Editing an antibody Fv against pertussis toxin subunit 5

The target is pertussis toxin subunit 5: GLPTHLYKNFTVQELALKLKGKNQEFCLTAFMSGRSLVRACLSDAGHEHDTWFDTMLGFAISAYALKSRIALTVEDSPYPGTPGDLLELQICPLNGYCE

The starting Fv, with heavy (HC) and light (LC) chains each numbered sequentially: VH: EVQLVESGGGLVQPGGSLRLSCAASGFTSRVTVMNWVRQAPGKGLEWVGEIINAFGTITTHYAESVKGRFTISRDDSKNSLYLQMNSLKTEDTAVYYCARDPIIFRNEPQPPPPQPPWGQGTTVTVSS VL: DIVMTQTPLSLSVTPGQPASISCKSSQSLLEYGEHPSLNWVLQKPGQSPQRLIYEVSNRFSGVPDRFSGSGSGTDFTLKISRVEAEDVGVYYCMQTLRPTTFGQGTKLEIK

Modelled complex:
Amino acid sequence: GLPTHLYKNFTVQELALKLKGKNQEFCLTAFMSGRSLVRACLSDAGHEHDTWFDTMLGFAISAYALKSRIALTVEDSPYPGTPGDLLELQICPLNGYCE
Amino acid sequence: EVQLVESGGGLVQPGGSLRLSCAASGFTSRVTVMNWVRQAPGKGLEWVGEIINAFGTITTHYAESVKGRFTISRDDSKNSLYLQMNSLKTEDTAVYYCARDPIIFRNEPQPPPPQPPWGQGTTVTVSS
Amino acid sequence: DIVMTQTPLSLSVTPGQPASISCKSSQSLLEYGEHPSLNWVLQKPGQSPQRLIYEVSNRFSGVPDRFSGSGSGTDFTLKISRVEAEDVGVYYCMQTLRPTTFGQGTKLEIK
Repeated sequence: GLPTHLYKNFTVQELALKLKGKNQEFCLTAFMSGRSLVRACLSDAGHEHDTWFDTMLGFAISAYALKSRIALTVEDSPYPGTPGDLLELQICPLNGYCE
Repeated sequence: EVQLVESGGGLVQPGGSLRLSCAASGFTSRVTVMNWVRQAPGKGLEWVGEIINAFGTITTHYAESVKGRFTISRDDSKNSLYLQMNSLKTEDTAVYYCARDPIIFRNEPQPPPPQPPWGQGTTVTVSS
Repeated sequence: DIVMTQTPLSLSVTPGQPASISCKSSQSLLEYGEHPSLNWVLQKPGQSPQRLIYEVSNRFSGVPDRFSGSGSGTDFTLKISRVEAEDVGVYYCMQTLRPTTFGQGTKLEIK
């Protein structure tokens, strides 16, 4: 499969939710140290029978609203300039860092 | 292509003030990191401070040697970065550069970014 | 503040020979991320600085491949595999964790 990467101590700067065909997709853009950006998206495709999409969207919204540092695991995109797939999202301790 | 041009340097007495400007063509990105860096005569490079615009949120940070005396600001309508220098000391004598940091997209295949631009510098001399 | 210490501070090299510059940070540049914020900067005589390498080992577009960076944690190295006349100048390591700090500089000369 495509490589996955863990990015720690970024903050969510932008969230977008859109339809992609019949499926919902949200994307986040996260920023660290004034110079690094990560973009990652999650589709509700394959989650028609669970709450995974809604739970992850809730985490992302909370992180954005609180301006919390996050850690995220992303699977690389095969296409240049396109966001990877969001696999995991952690909200870091308030006023602290993800270890 | 982004180009940076500093201006506003000159001779000033200790305790005085100057405002430096940095004109930047194409200064419209949603994420920008701009720096002021100085170089005293015969010395190495010293970071002065930064201003970060991340999707409309503006933050600034300063070297300890200039905190409380220098203020960095930007005026997007004029594509300009400013360094307001107050309570100047002889130790502030230097060539002042503005510089833009690269923005690195992680987890996305990207060609190597171009070298980030630096201005040509403007000279500040603080002398009695 | 993170202190960056370069060695050597001056280097004379015969054209075509390799050169190596060491940079040590007073604390790890990995902080809580996986991407060290270590850059290499060249200031040629009479010119503004130019950034050659970001994040330890990545060359910016247009930087010759004879320049390579390596290292991790606190110990970093810039290597020039075959020094050319246009490589003359002062090389700085620079970390961009807050606050940004530079090494003292290494002057590269041709003998």

Every structure and outcome here is a computed prediction, with no experiment to confirm it.

1. With HC P102G and HC I103V, predicted binding strength shrinks slightly. The valine still rests against target L37, while the glycine only grazes target G34 and R35, much as the proline grazed R35. Since the direct contacts hardly change, the cost may come from loosening CDR-H3 by trading a rigid proline for glycine, though this step cannot separate the edits. The starting design remains the current lead.

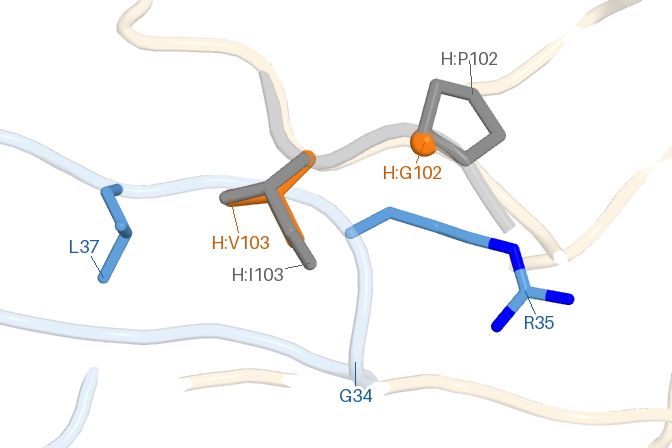
HC P102G and I103V beside target G34, R35 and L37, with old side chains in gray, new ones in orange and target residues in blue. Only one of the repeated predictions is pictured each time, with dashes for its possible hydrogen bonds; some don't hold up in repeat predictions, and the text doesn't count them.

2. The combination of HC R106K, HC P109G and LC G33E is predicted to be favorable for binding. The lysine keeps the arginine's backbone hydrogen bond to target L37 and its contacts with Y7 and V38, but lies against S36 instead of hydrogen bonding to it. HC G109 gives up most of the contact with target P80, and the backbone bond to target G81 passes to HC E108. LC E33 reaches target M32, where glycine had no lasting contact. No single edit can claim the gain, and all three carry forward.

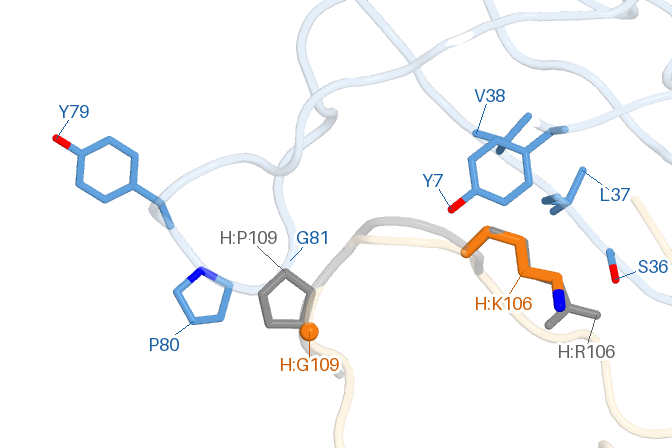
HC R106K and P109G with target Y7, S36 to V38 and Y79 to G81.

3. For HC K106R with HC G109P, the computed verdict is an impaired binder. These reversions restore the hydrogen bond to target S36 and the proline's contacts with target P80 and G81, while HC E108 loses its backbone bond and HC F55 leaves target L37. LC E33 is still present, so at least one HC edit from step 2 contributes in this setting. The contacts do not reveal which, and the current lead stands.

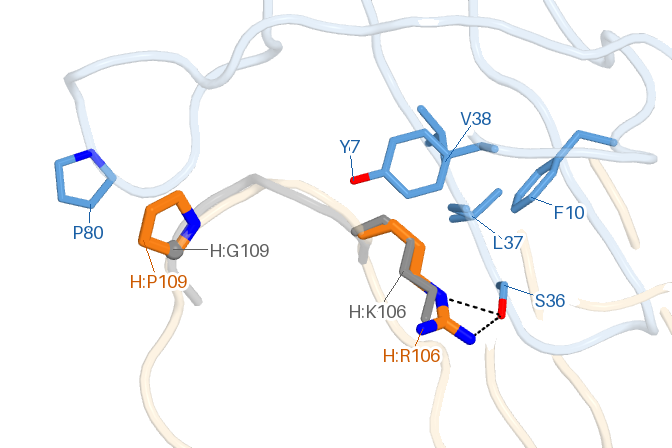
HC K106R and G109P with target Y7, F10, S36 to V38 and P80.

4. Introduced together, HC E50D and LC E34A leave the modelled affinity about the same. Aspartate is a methylene shorter than glutamate and loses the salt bridge to target R35, while the alanine removes only a glancing contact with target L6. LC T96 gains a backbone hydrogen bond to target R35, which may offset the missing bridge. Neither edit is kept.

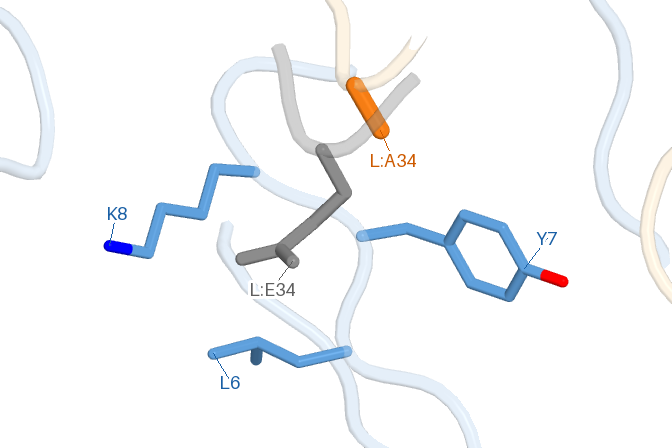
LC E34A near target L6, Y7 and K8.

5. Given HC A54I, the variant is expected to roughly equal the current lead in binding. The larger side chain stays on target F31 and also reaches Q13, but HC V31 loses target F31 and HC F55 loses target L37. The extra bulk seems to redistribute packing across this patch without a net benefit, so alanine stays.

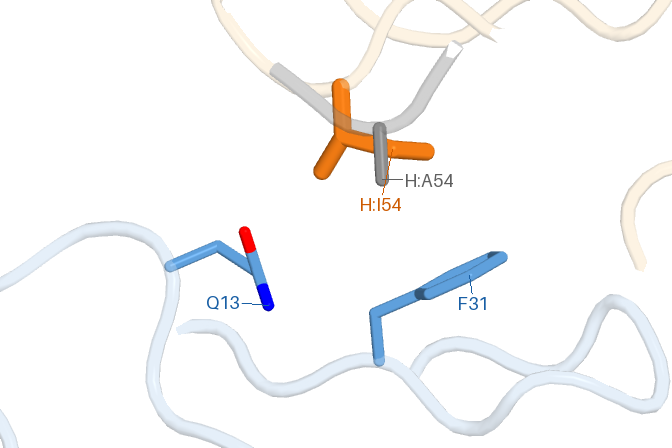
HC A54I beside target Q13 and F31.

6. When HC I103V is applied alone, predicted binding persists essentially unchanged. Isoleucine touches both target R35 and L37, whereas valine keeps only L37, which appears to be enough. That points toward HC P102G as the liability in step 1, although the background has since changed. The current lead keeps its isoleucine.

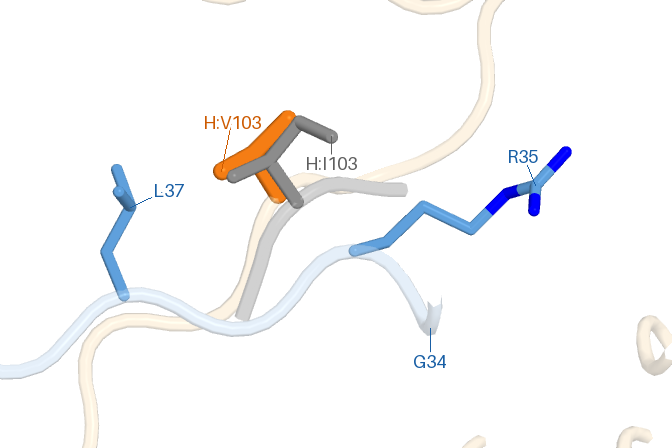
HC I103V with target G34, R35 and L37.

7. For the HC D101Y variant, the computed strength of binding drops. Aspartate both lies against target R35 and forms a salt bridge with it; tyrosine keeps the contact but cannot pair with the charge. New LC contacts with target G34, R35 and S36 do not make up the difference. Set beside step 4, this suggests that the bridge from HC D101 matters more than the one from HC E50. The edit is dropped.

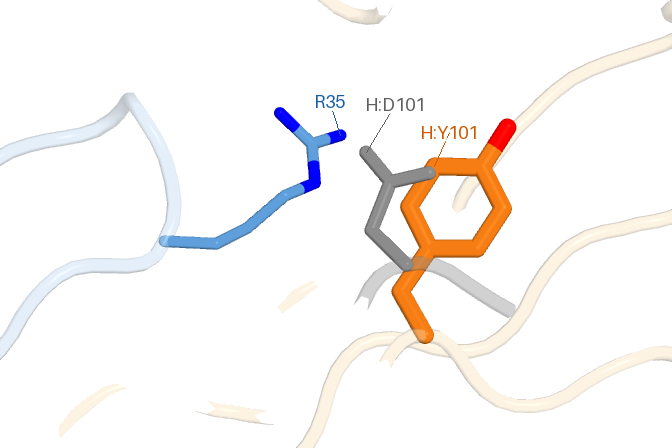
HC D101Y next to target R35.

8. HC N107G together with HC P112K is modelled as favorable for binding. The asparagine sat against target Y7 and V74, whereas glycine uses its backbone to hydrogen bond with target Y7 and S77. Further along, HC G109 also bonds to the target S77 backbone, and HC P111 meets target P80. Removing the side chain plausibly lets the loop settle closer to this surface. HC position 112 makes no lasting contact before or after, but an indirect effect cannot be excluded. Both edits join the current lead.

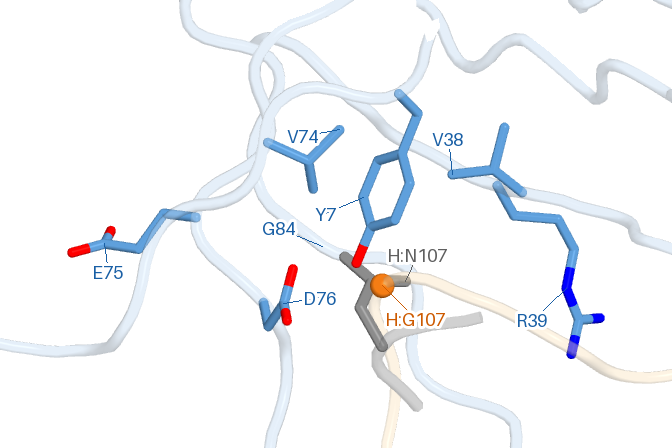
HC N107G among target Y7, V38, R39, V74 to D76 and G84.

9. The predicted verdict on HC G107K is a severely impaired binder. Lysine reaches target H5 and forms a salt bridge with D76, but the backbone bonds to target Y7 and S77 disappear. The whole pose shifts, and both HC E50 and HC D101 lose their bridges to target R35. A long side chain probably cannot fit where the glycine sits, so one new charge pair comes at the expense of several established interactions. Glycine stays.

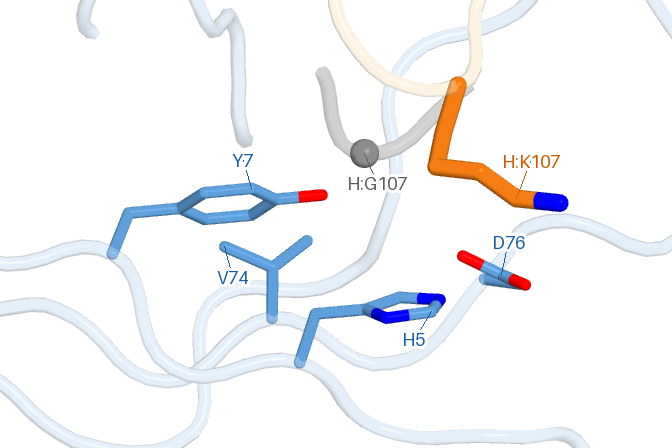
HC G107K with target H5, Y7, V74 and D76.

10. Introduced into the binder, HC F105G and HC K106F give a computed affinity that is badly compromised. Glycine removes the ring that covered target L37 and R39. The new phenylalanine keeps the backbone bond to target L37 and adds contact with F10, yet next door HC G107 loses its bond to target Y7, and HC E108 its bond to target G81. Lost hydrophobic cover, a loop displaced by the new ring, or both could be responsible. Neither edit carries forward.

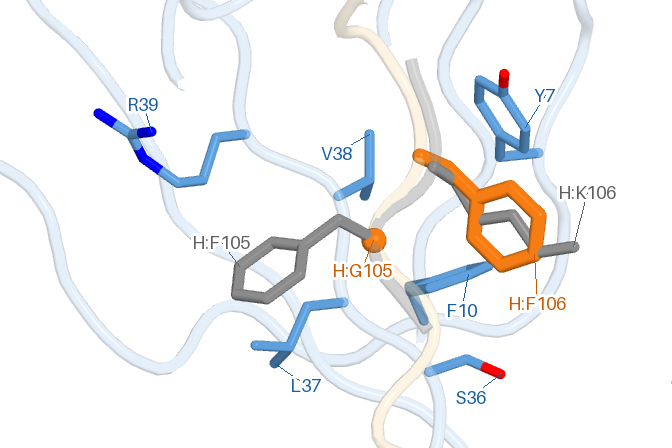
HC F105G and K106F with target Y7, F10 and S36 to R39.

11. Given HC G109P, the variant is expected to surpass the current lead in binding. Glycine's backbone bonds to target S77 and Y79 give way to a proline ring nestled against P78, Y79 and P80. Proline suits such a ring-rich surface and may also stiffen the loop. The same edit was part of the losing pair in step 3, so either HC K106R caused that loss or the proline's benefit depends on the loop as altered in step 8. This variant becomes the current lead.

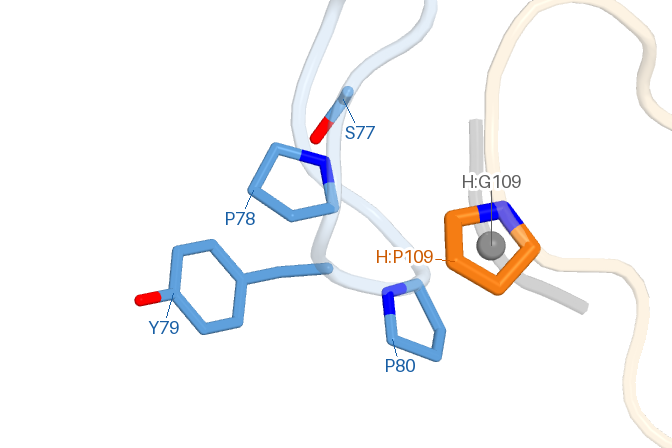
HC G109P beside target S77, P78, Y79 and P80.

12. When HC F55N is applied, the modelled hold on the target weakens slightly. Phenylalanine spreads across target Q13, E14, T29 and L37, while asparagine offers just a hydrogen bond to E14. Broad packing seems worth more here, although new contacts elsewhere, including HC A54 with target Q13, may soften the loss. Phenylalanine is retained.

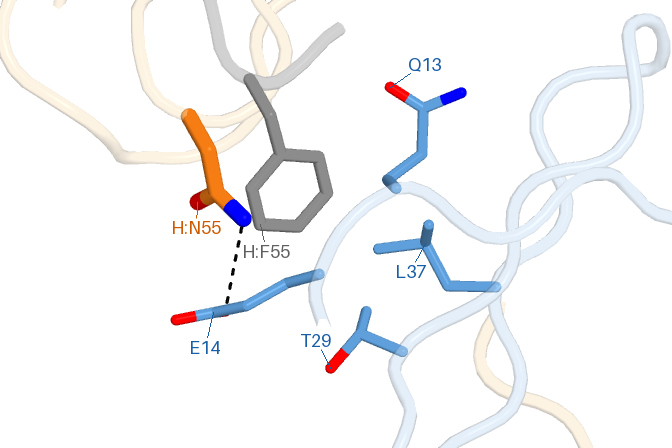
HC F55N with target Q13, E14, T29 and L37.

13. With HC R30Y, HC I104W and HC E108F, expected binding strength falls. The tyrosine loses the salt bridge to target E14 and finds no steady partner. The phenylalanine trades a salt bridge to target R39 and a hydrogen bond to G81 for packing against P80 and G81. The tryptophan preserves the backbone bonds to target R35 and L37 and adds contact with R35 and S36. The lost charge pairs are a reasonable suspect, but no edit is tested alone, and all three are discarded.

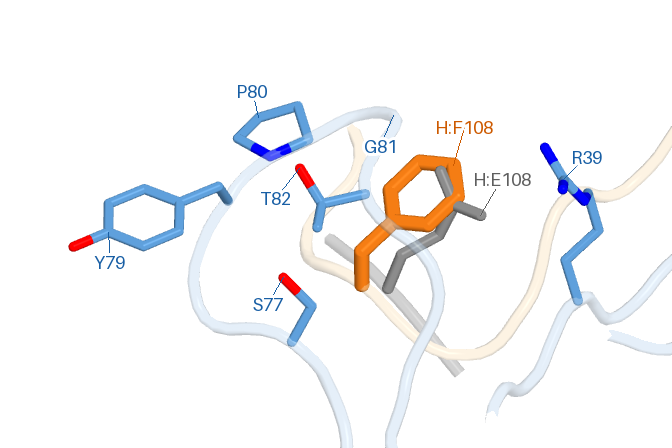
HC E108F with target R39, S77 and Y79 to T82.

14. HC K106L paired with HC G107K is predicted to be highly unfavorable for binding. Leucine preserves the contacts of the residue it replaces and adds target F10. HC K107 again forfeits the backbone bonds to target Y7 and S77, this time touching only H5, and HC P109 comes away from target P78 and Y79. Since HC G107K alone caused a large loss in step 9, it is the likelier cause, and the leucine's own effect remains unknown. The current lead is unchanged.

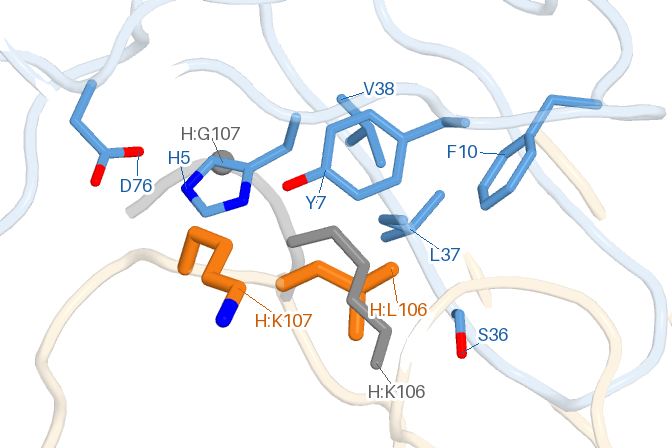
HC K106L and G107K with target H5, Y7, F10, S36 to V38 and D76.

The best design comes from step 11 and carries HC R106K, HC N107G, HC P112K and LC G33E, with HC position 109 back to its original proline. It is predicted to bind far better than the start, with a confidently modelled interface.

Its sequence: VH: EVQLVESGGGLVQPGGSLRLSCAASGFTSRVTVMNWVRQAPGKGLEWVGEIINAFGTITTHYAESVKGRFTISRDDSKNSLYLQMNSLKTEDTAVYYCARDPIIFKGEPQPKPPQPPWGQGTTVTVSS VL: DIVMTQTPLSLSVTPGQPASISCKSSQSLLEYEEHPSLNWVLQKPGQSPQRLIYEVSNRFSGVPDRFSGSGSGTDFTLKISRVEAEDVGVYYCMQTLRPTTFGQGTKLEIK

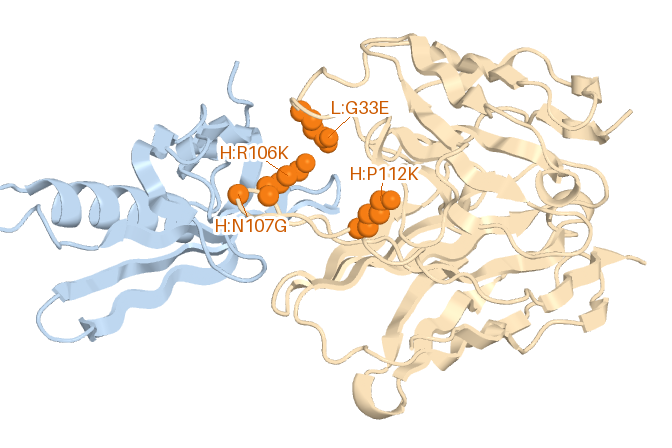
The final complex, with the target in pale blue, the binder in pale orange and side chains that differ from the start as orange spheres.

Against this target, the predictions favor a CDR-H3 that pairs its backbone with target R35 and L37 through HC I104 and K106, then runs close along target S77 to G81. The preferred loop has isoleucine or valine at HC 103 against target L37, phenylalanine at HC 105 over target L37 and R39, and lysine at HC 106. It continues with glycine at HC 107 and, in that setting, proline at HC 109 against target P78 to P80.

Around that core, the favored designs match the target's charges: HC D101 and the apparently more dispensable HC E50 with target R35, HC E108 with target R39, and HC R30 with target E14. An aromatic ring at HC 55 is modestly preferred to asparagine. The evidence for HC 30, 50, 105, 106 and 108 comes only from combined edits, so treat those preferences as tentative.

Above all, the predictions argue against a long side chain such as lysine at HC 107. They also disfavor moving the phenylalanine from HC 105 to 106 with glycine left behind, and replacing salt-bridging residues with aromatics, even when new contacts appear.